Designing a minibinder against ferrous iron transport protein A

The target, ferrous iron transport protein A from Epsilonproteobacteria: MKLTDMKISQEGIIKKVTAQEPIRGRLFAMGITKGNRIKLLDHTLKKQTWEVEVEGTRVALRDEEAKAIEVENE

The starting binder, 89 residues long: GYRLRSYVIEPIGKNSEVIDLDLVDDETGERVIGLVLRSREDERVTIYVDLADGSFVTRQMRVPASAPSLDVVELIERFLVSQGILPPQ

This is the structural model for those sequences.
């Protein structure tokens, strides 16, 4: 499922990042790559920005970035 | 110098806000685009800044929960100058 389909506070393992460059490289540098754990913390009212936690760090993602992250439930 | 062309501050969750920054280096004309998460609960700011050459910078900094949002914007600007990303005013 996509990260943007998760429930608030739900965790998953990143299965695939479908973005093209330069977004793909930016996500990789945030630790958002296949095999890493990601947690959906919250989003803005209009779902334009998503708050996630990766490798112990809270980061904001734009909606187009968040939509490019496919997650596997455990 | 540089210019802050625009900014947007929007709440996210209970105690956090997103700060979206659009800056221009007046000497080169290059744009610097920042997406910043400020969390009052853990008193931290996480900065993600896209540079004109396609690279980026990310940093986490401590910011008191009481700090006004515009003071956080100013802190981010000072950080970017300190890193050589933007010229000093």
């Amino acid at each position: 499922m996509k990260l943007t389909d998760m429930k608030i506070s739900q965790e998953g393992i990143i299965k695939k990042v479908t973005a093209q460059e330069p977004i793909r490289g930016r996500l990789f540098a945030m630790g958002i790559t296949k095999g890493n754990r990601i947690k959906l913390l919250d989003h803005t009212l209009k779902k334009q920005t998503w708050e996630v936690e990766v490798e112990g760090t809270r980061v904001a993602l734009r909606d187009e970035e968040a939509k490019a992250i496919e997650v596997e439930n455990e | 110098g540089y210019r802050l062309r625009s900014y947007v501050i929007e709440p996210i969750g209970k105690n956090s806000e997103v700060i979206d920054l659009d800056l221009v280096d007046d000497e080169t004309g290059e744009r610097v685009i920042g997406l910043v998460l400020r969390s009052r609960e853990d008193e931290r700011v996480t900065i993600y800044v896209d540079l004109a050459d396609g690279s980026f910078v990310t940093r986490q900094m401590r910011v008191p929960a009481s700090a006004p949002s515009l003071d956080v914007v100013e802190l981010i600007e000072r950080f970017l100058v300190s890193q050589g990303i933007l010229p000093p005013q």

The site spans target strands carrying D42, H43, T49, E51 and T57 through R62, a loop with T44, and helices bearing P22, G25, R26, A29, M30 and E65. The binder meets it mainly with its own strands: I12 lies near target T44, L35 and L37 cover target R58 through R62, and D50 and F56 face target R26.

All structures and binding outcomes here are computed predictions, not measurements. Each round makes its swaps in the template, meaning the best design so far.

1. Put plainly, does I33D/D42T help or harm binding? Result: it is predicted to help. Binder position 33 only grazes target R62, before and after. Loop position 42 trades a salt bridge with target R58 for packing against it, and binder L37 gains contact with target A60. Neither swap can be credited alone, and both enter the template.

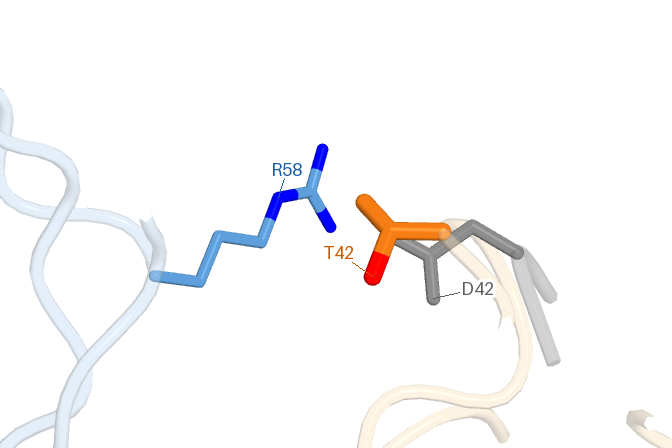
D42T beside target R58, with the old side chain gray, the new one orange and the target's residues blue. In every panel, a dashed line is a polar contact in that particular model; the text follows the consensus of the predictions, so the two can differ.

2. Does T46H/Y48R damage binding to the target? Result: it doesn't; predicted binding improves. On the binder's fourth strand, H46 rests against target V59, replacing a hydrogen bond to the target's R58 backbone. Binder R48 keeps the tyrosine's contact with target M30 and forms a salt bridge with target E65, which may offset the nearby positive charges of target R26 and R62. Both swaps carry forward.

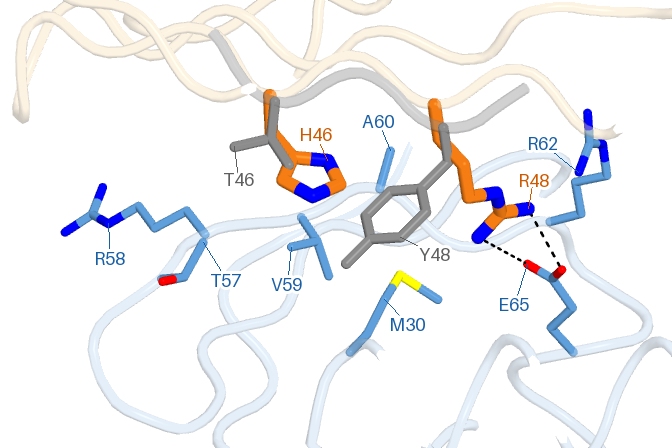
T46H/Y48R among target M30, V59, R62 and E65.

3. Does I12L/H46T improve recognition of the target? Result: no, modelled recognition is far worse. On the first strand, L12 touches target D42, H43, T44 and E51 just as isoleucine does. T46, however, loses target V59 and finds no steady partner. That loss may matter, though leucine's different shape could also contribute. The template stands.

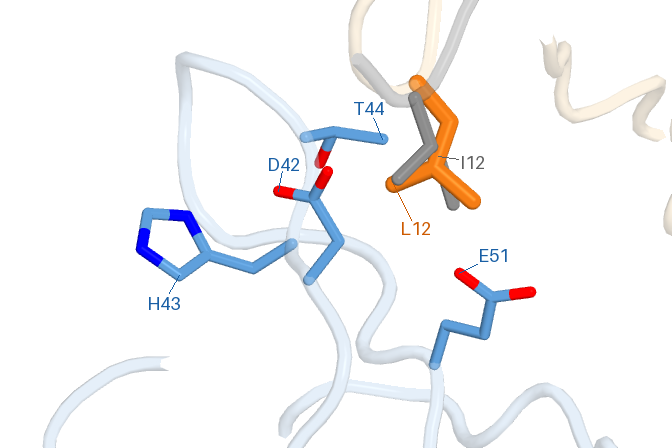
I12L against target D42, H43, T44 and E51.

4. Where does D33S/S39D land relative to the template? Result: far below it in predicted binding. On the third strand, S33 gains a hydrogen bond to target R62, while D39 pairs with target R58 but approaches the negative target E51. Amid gains elsewhere, binder L37 loses target A60 and binder D50 loses a salt bridge to target R62. Repulsion and these losses may outweigh the new bonds.

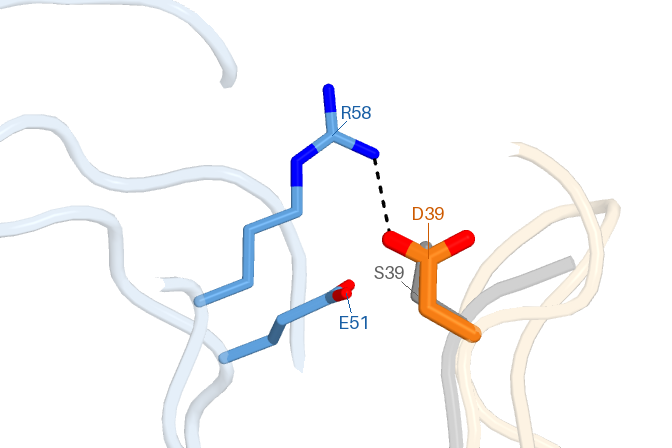
S39D near target E51 and R58.

5. Does V18Y/T42Q help or harm? Result: it harms predicted binding severely. On the second strand, Y18 keeps target T49 and reaches target A60, while Q42 stays against target R58. New polar contacts appear, but binder L35 and L37 both lose A60, suggesting that the bulky ring displaces them.

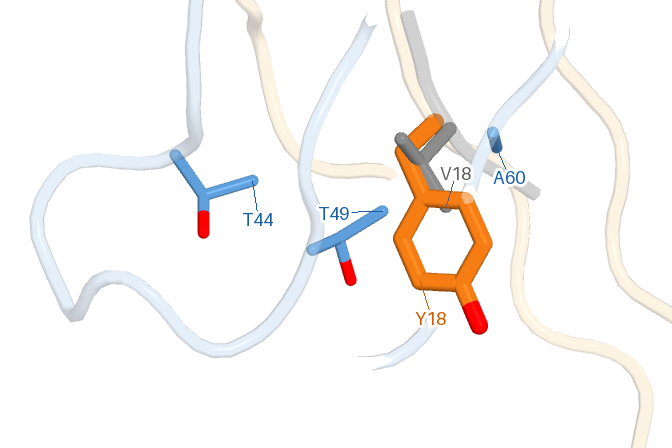
V18Y with target T44, T49 and A60.

6. Is R48A/Q60H damaging to binding? Result: it isn't; computed binding improves. A48 gives up target M30 and the salt bridge with target E65, but removes a positive charge from beside target R26 and R62. On the fifth strand, H60 settles against target T57, which glutamine only brushes. Binder L35, H46 and F56 gain target T49, M30 and G25, respectively. Less repulsion and closer packing could both contribute, and both swaps join the template.

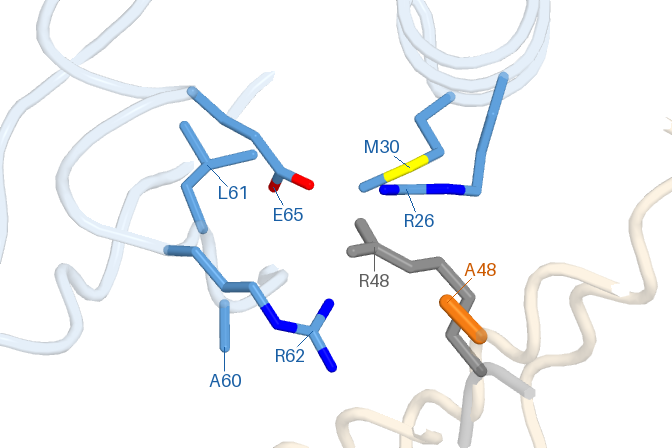
R48A among target R26, M30, R62 and E65.

7. Does E10P/L35I confer better recognition? Result: no, predicted recognition worsens sharply. In the template, E10 touches target T44, and L35 nestles among target T49, A60, L61 and R62. The variant cannot be placed reliably, so its contacts are unknown. Proline may disrupt the first strand, and isoleucine may fit differently.

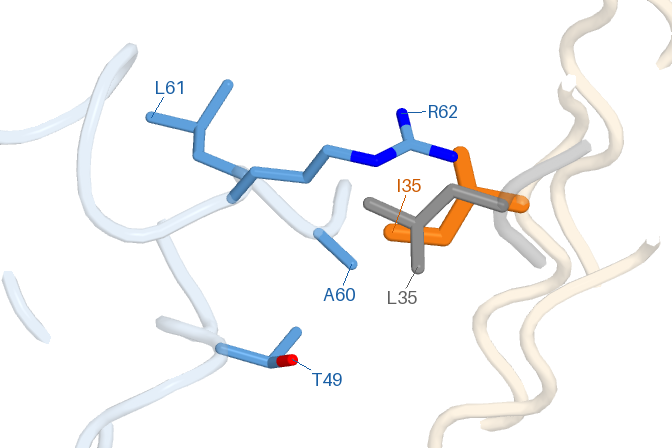
L35I laid onto the template's pose, with target T49, A60, L61 and R62.

8. Where does L35I/H46Y fall against the template? Result: far below it, by prediction. Y46 keeps the histidine's partners, target M30 and V59, but I35 lets go of target T49 and L61. Branching closer to the backbone plausibly suits this patch less well, although the tyrosine may share the blame.

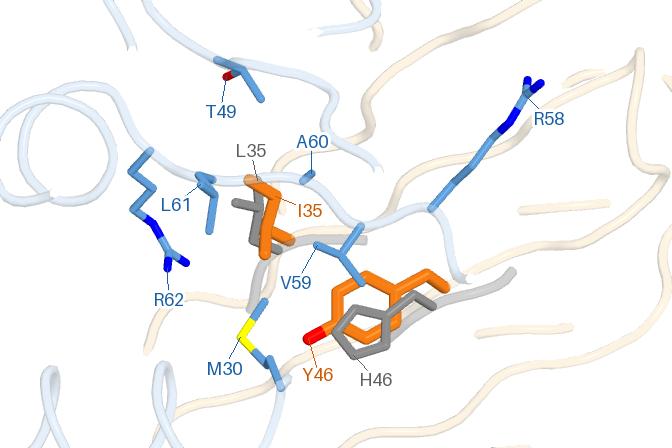
L35I/H46Y with target M30, T49 and R58 through R62.

9. Is P11D/I12T a help or a harm? Result: a large predicted harm, with no dependable placement on the target. Binder P11 hardly reaches target T44, whereas I12 fills the patch around it. The smaller, polar threonine may weaken that packing, and replacing proline may loosen the backbone.

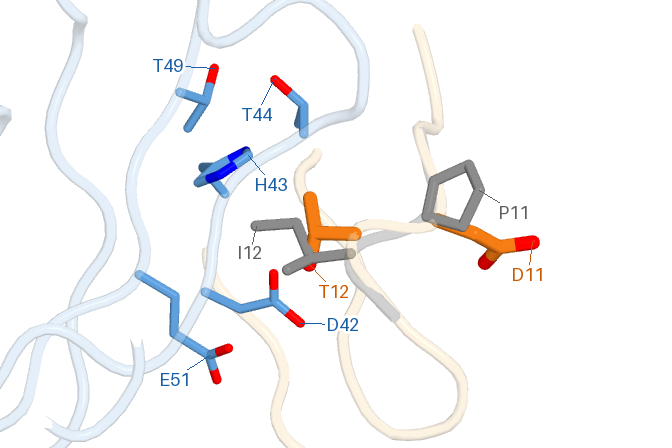
P11D/I12T laid onto the template's pose, near target D42, H43, T44 and E51.

10. Does S39W/D50Y damage binding? Result: it does; predicted binding suffers badly. Y50 removes the charge that pairs with target R26, and W39 puts a large ring where serine just skims target R58. Lost attraction and crowding are both possible, but the modelled arrangement is too uncertain to tell.

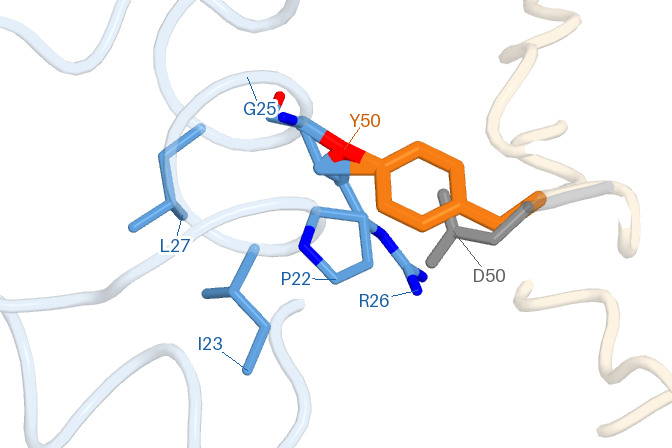
D50Y near target P22, I23, G25 and R26.

11. Does I12L/E41R sharpen recognition? Result: no, computed recognition is much poorer. L12 loses target H43, and in the binder's loop, R41 turns a salt bridge with target R58 into a meeting of like charges. Repulsion is a likely cost, although I12L also features in round 3's steep drop.

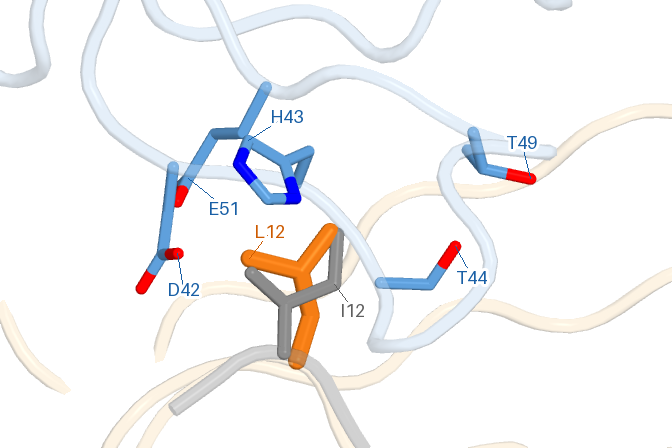
I12L with target D42, H43, T44, T49 and E51.

12. Where does S16R/F56Y rank beside the template? Result: far below it in modelled binding. On the second strand, R16 replaces a hydrogen bond to target E51 with salt bridges to target D42 and E51, but sits near the positive target R58. Y56 keeps the ring's packing and hydrogen-bonds to the target's G25 backbone, while binder T58 loses target R26. The new bonds may not repay the repulsion and the cost of burying polar groups.

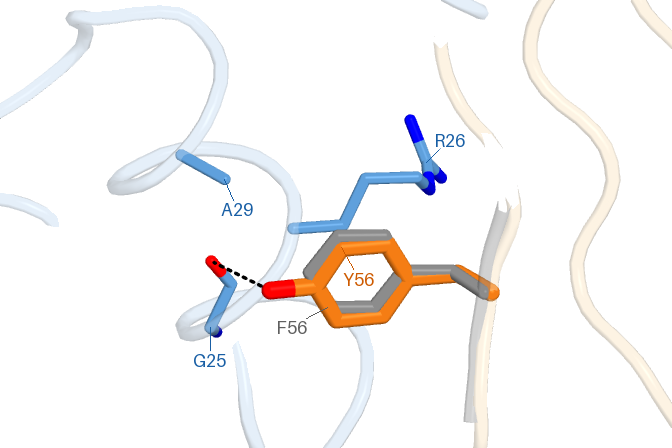
F56Y against target G25, R26 and A29.

13. Does D50E/T58W help binding or harm it? Result: it is predicted to harm it. E50 keeps the salt bridge to target R26 but no longer lies against that residue. W58 also leaves R26, hydrogen-bonding to the target's A29 backbone, and binder F56 shifts from target G25 to M30. Looser packing around R26 may explain the decline.

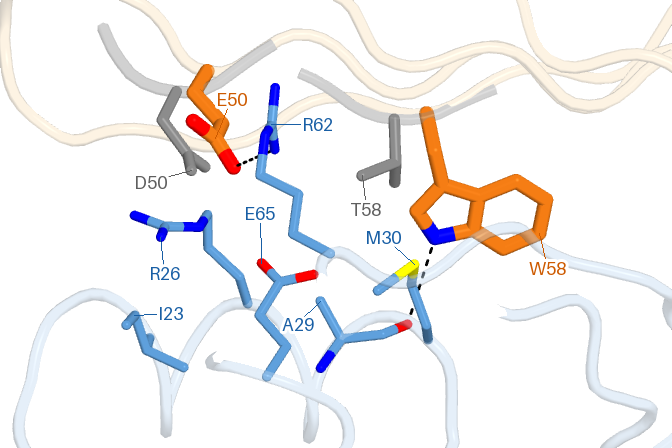
D50E/T58W with target R26, A29 and M30.

14. Does I12A/L35T impair binding? Result: it does; expected binding suffers greatly, and no trustworthy complex emerges. Both swaps shrink hydrophobic side chains that cover the target's strands in the template, so a loss of buried surface is a reasonable inference.

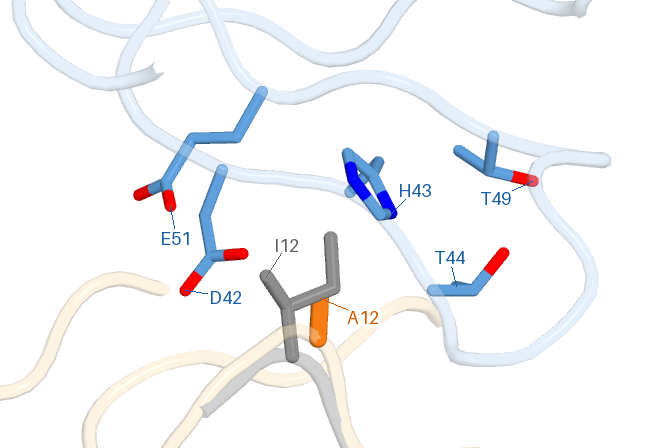
I12A laid onto the template's pose, beside target D42, H43, T44 and E51.

15. Does E10H/T42P improve recognition? Result: no, predicted recognition falls steeply. H10 retains only a glancing contact with target T44. P42 still touches target R58, but neighbouring binder E41 loses its salt bridge there, and binder T58 loses target R26. Proline may be reshaping the loop.

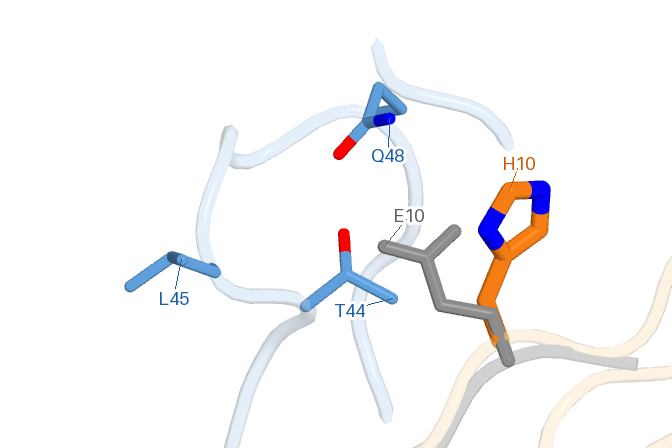
E10H near target T44, L45 and Q48.

16. Where does A48Q/G54K land? Result: about on par with the template in predicted binding. Where alanine scarcely meets the target, Q48 contacts target R26 and M30, hydrogen-bonding to R26 and the target's A60 backbone. K54 leans on target P22, which glycine hardly reaches, while binder L35 loses target T49. The added contacts bring no clear gain, so the template stays.

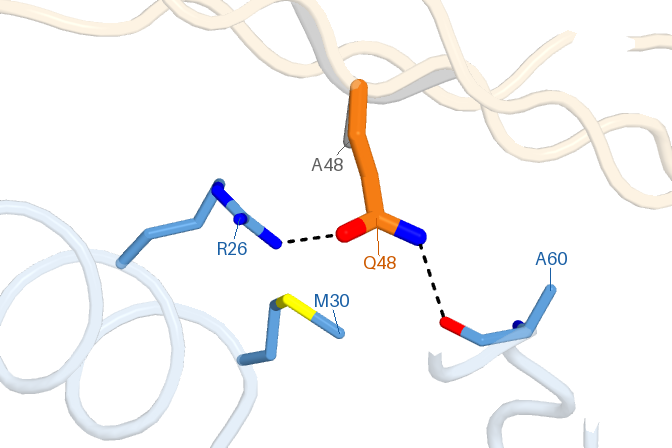
A48Q with target R26, M30 and A60.

17. In plain terms, does S16D/L37K help or harm? Result: it greatly harms predicted binding, leaving the binder's position unresolved. D16 puts a negative charge where serine bonds to the acidic target E51. K37 puts a charge where leucine covers target E51, R58, V59 and A60. Either could be costly.

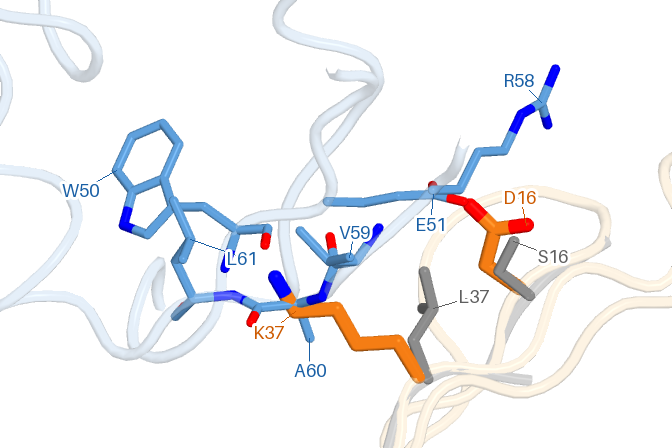
S16D/L37K laid onto the template's pose, with target E51, R58, V59 and A60.

18. Does V18T/G54I damage binding? Result: it does; computed binding suffers heavily, and no reliable fit is found. T18 adds a hydroxyl where valine meets target T49, and I54 replaces a flexible glycine near target P22. The template's modest contacts here do not explain so large a drop.

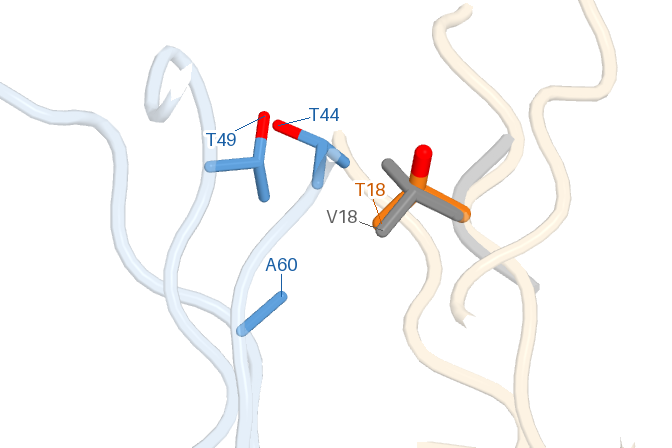
V18T laid onto the template's pose, near target T44, T49 and A60.

The best design is the template from round 6, predicted to bind far better than the start. It carries I33D/D42T/T46H/Y48A/Q60H.

Its sequence: GYRLRSYVIEPIGKNSEVIDLDLVDDETGERVDGLVLRSRETERVHIAVDLADGSFVTRHMRVPASAPSLDVVELIERFLVSQGILPPQ

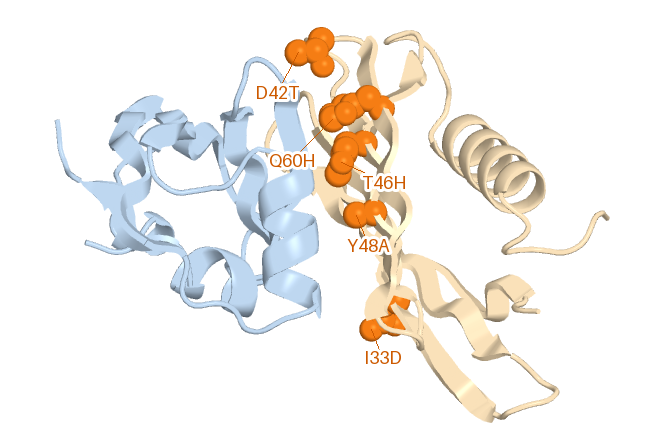
The final complex, with the target pale blue, the binder pale orange and side chains that differ from the start as orange spheres.

What does this target want from a binder? Because the swaps come in pairs, preferences at single positions are inferences. Over the target's strands, the predictions favor hydrophobic side chains of particular shapes: binder I12, V18, L35 and L37. They also favor histidines at binder positions 46, against target M30 and V59, and 60, against target T57.

Around the target's arginines, the predictions favor well-placed acids backed by packing: binder E41 and T42 at target R58, and binder D50, F56 and T58 at target R26. Small, neutral S16 suits target E51, and binder position 48 appears best uncharged, as alanine or glutamine.

The predictions disfavor shrinking, rebranching or adding polarity to the central hydrophobic residues, introducing proline at binder positions 10 or 42, placing like charges beside target E51 or R58, and gaining polar bonds at the expense of existing packing.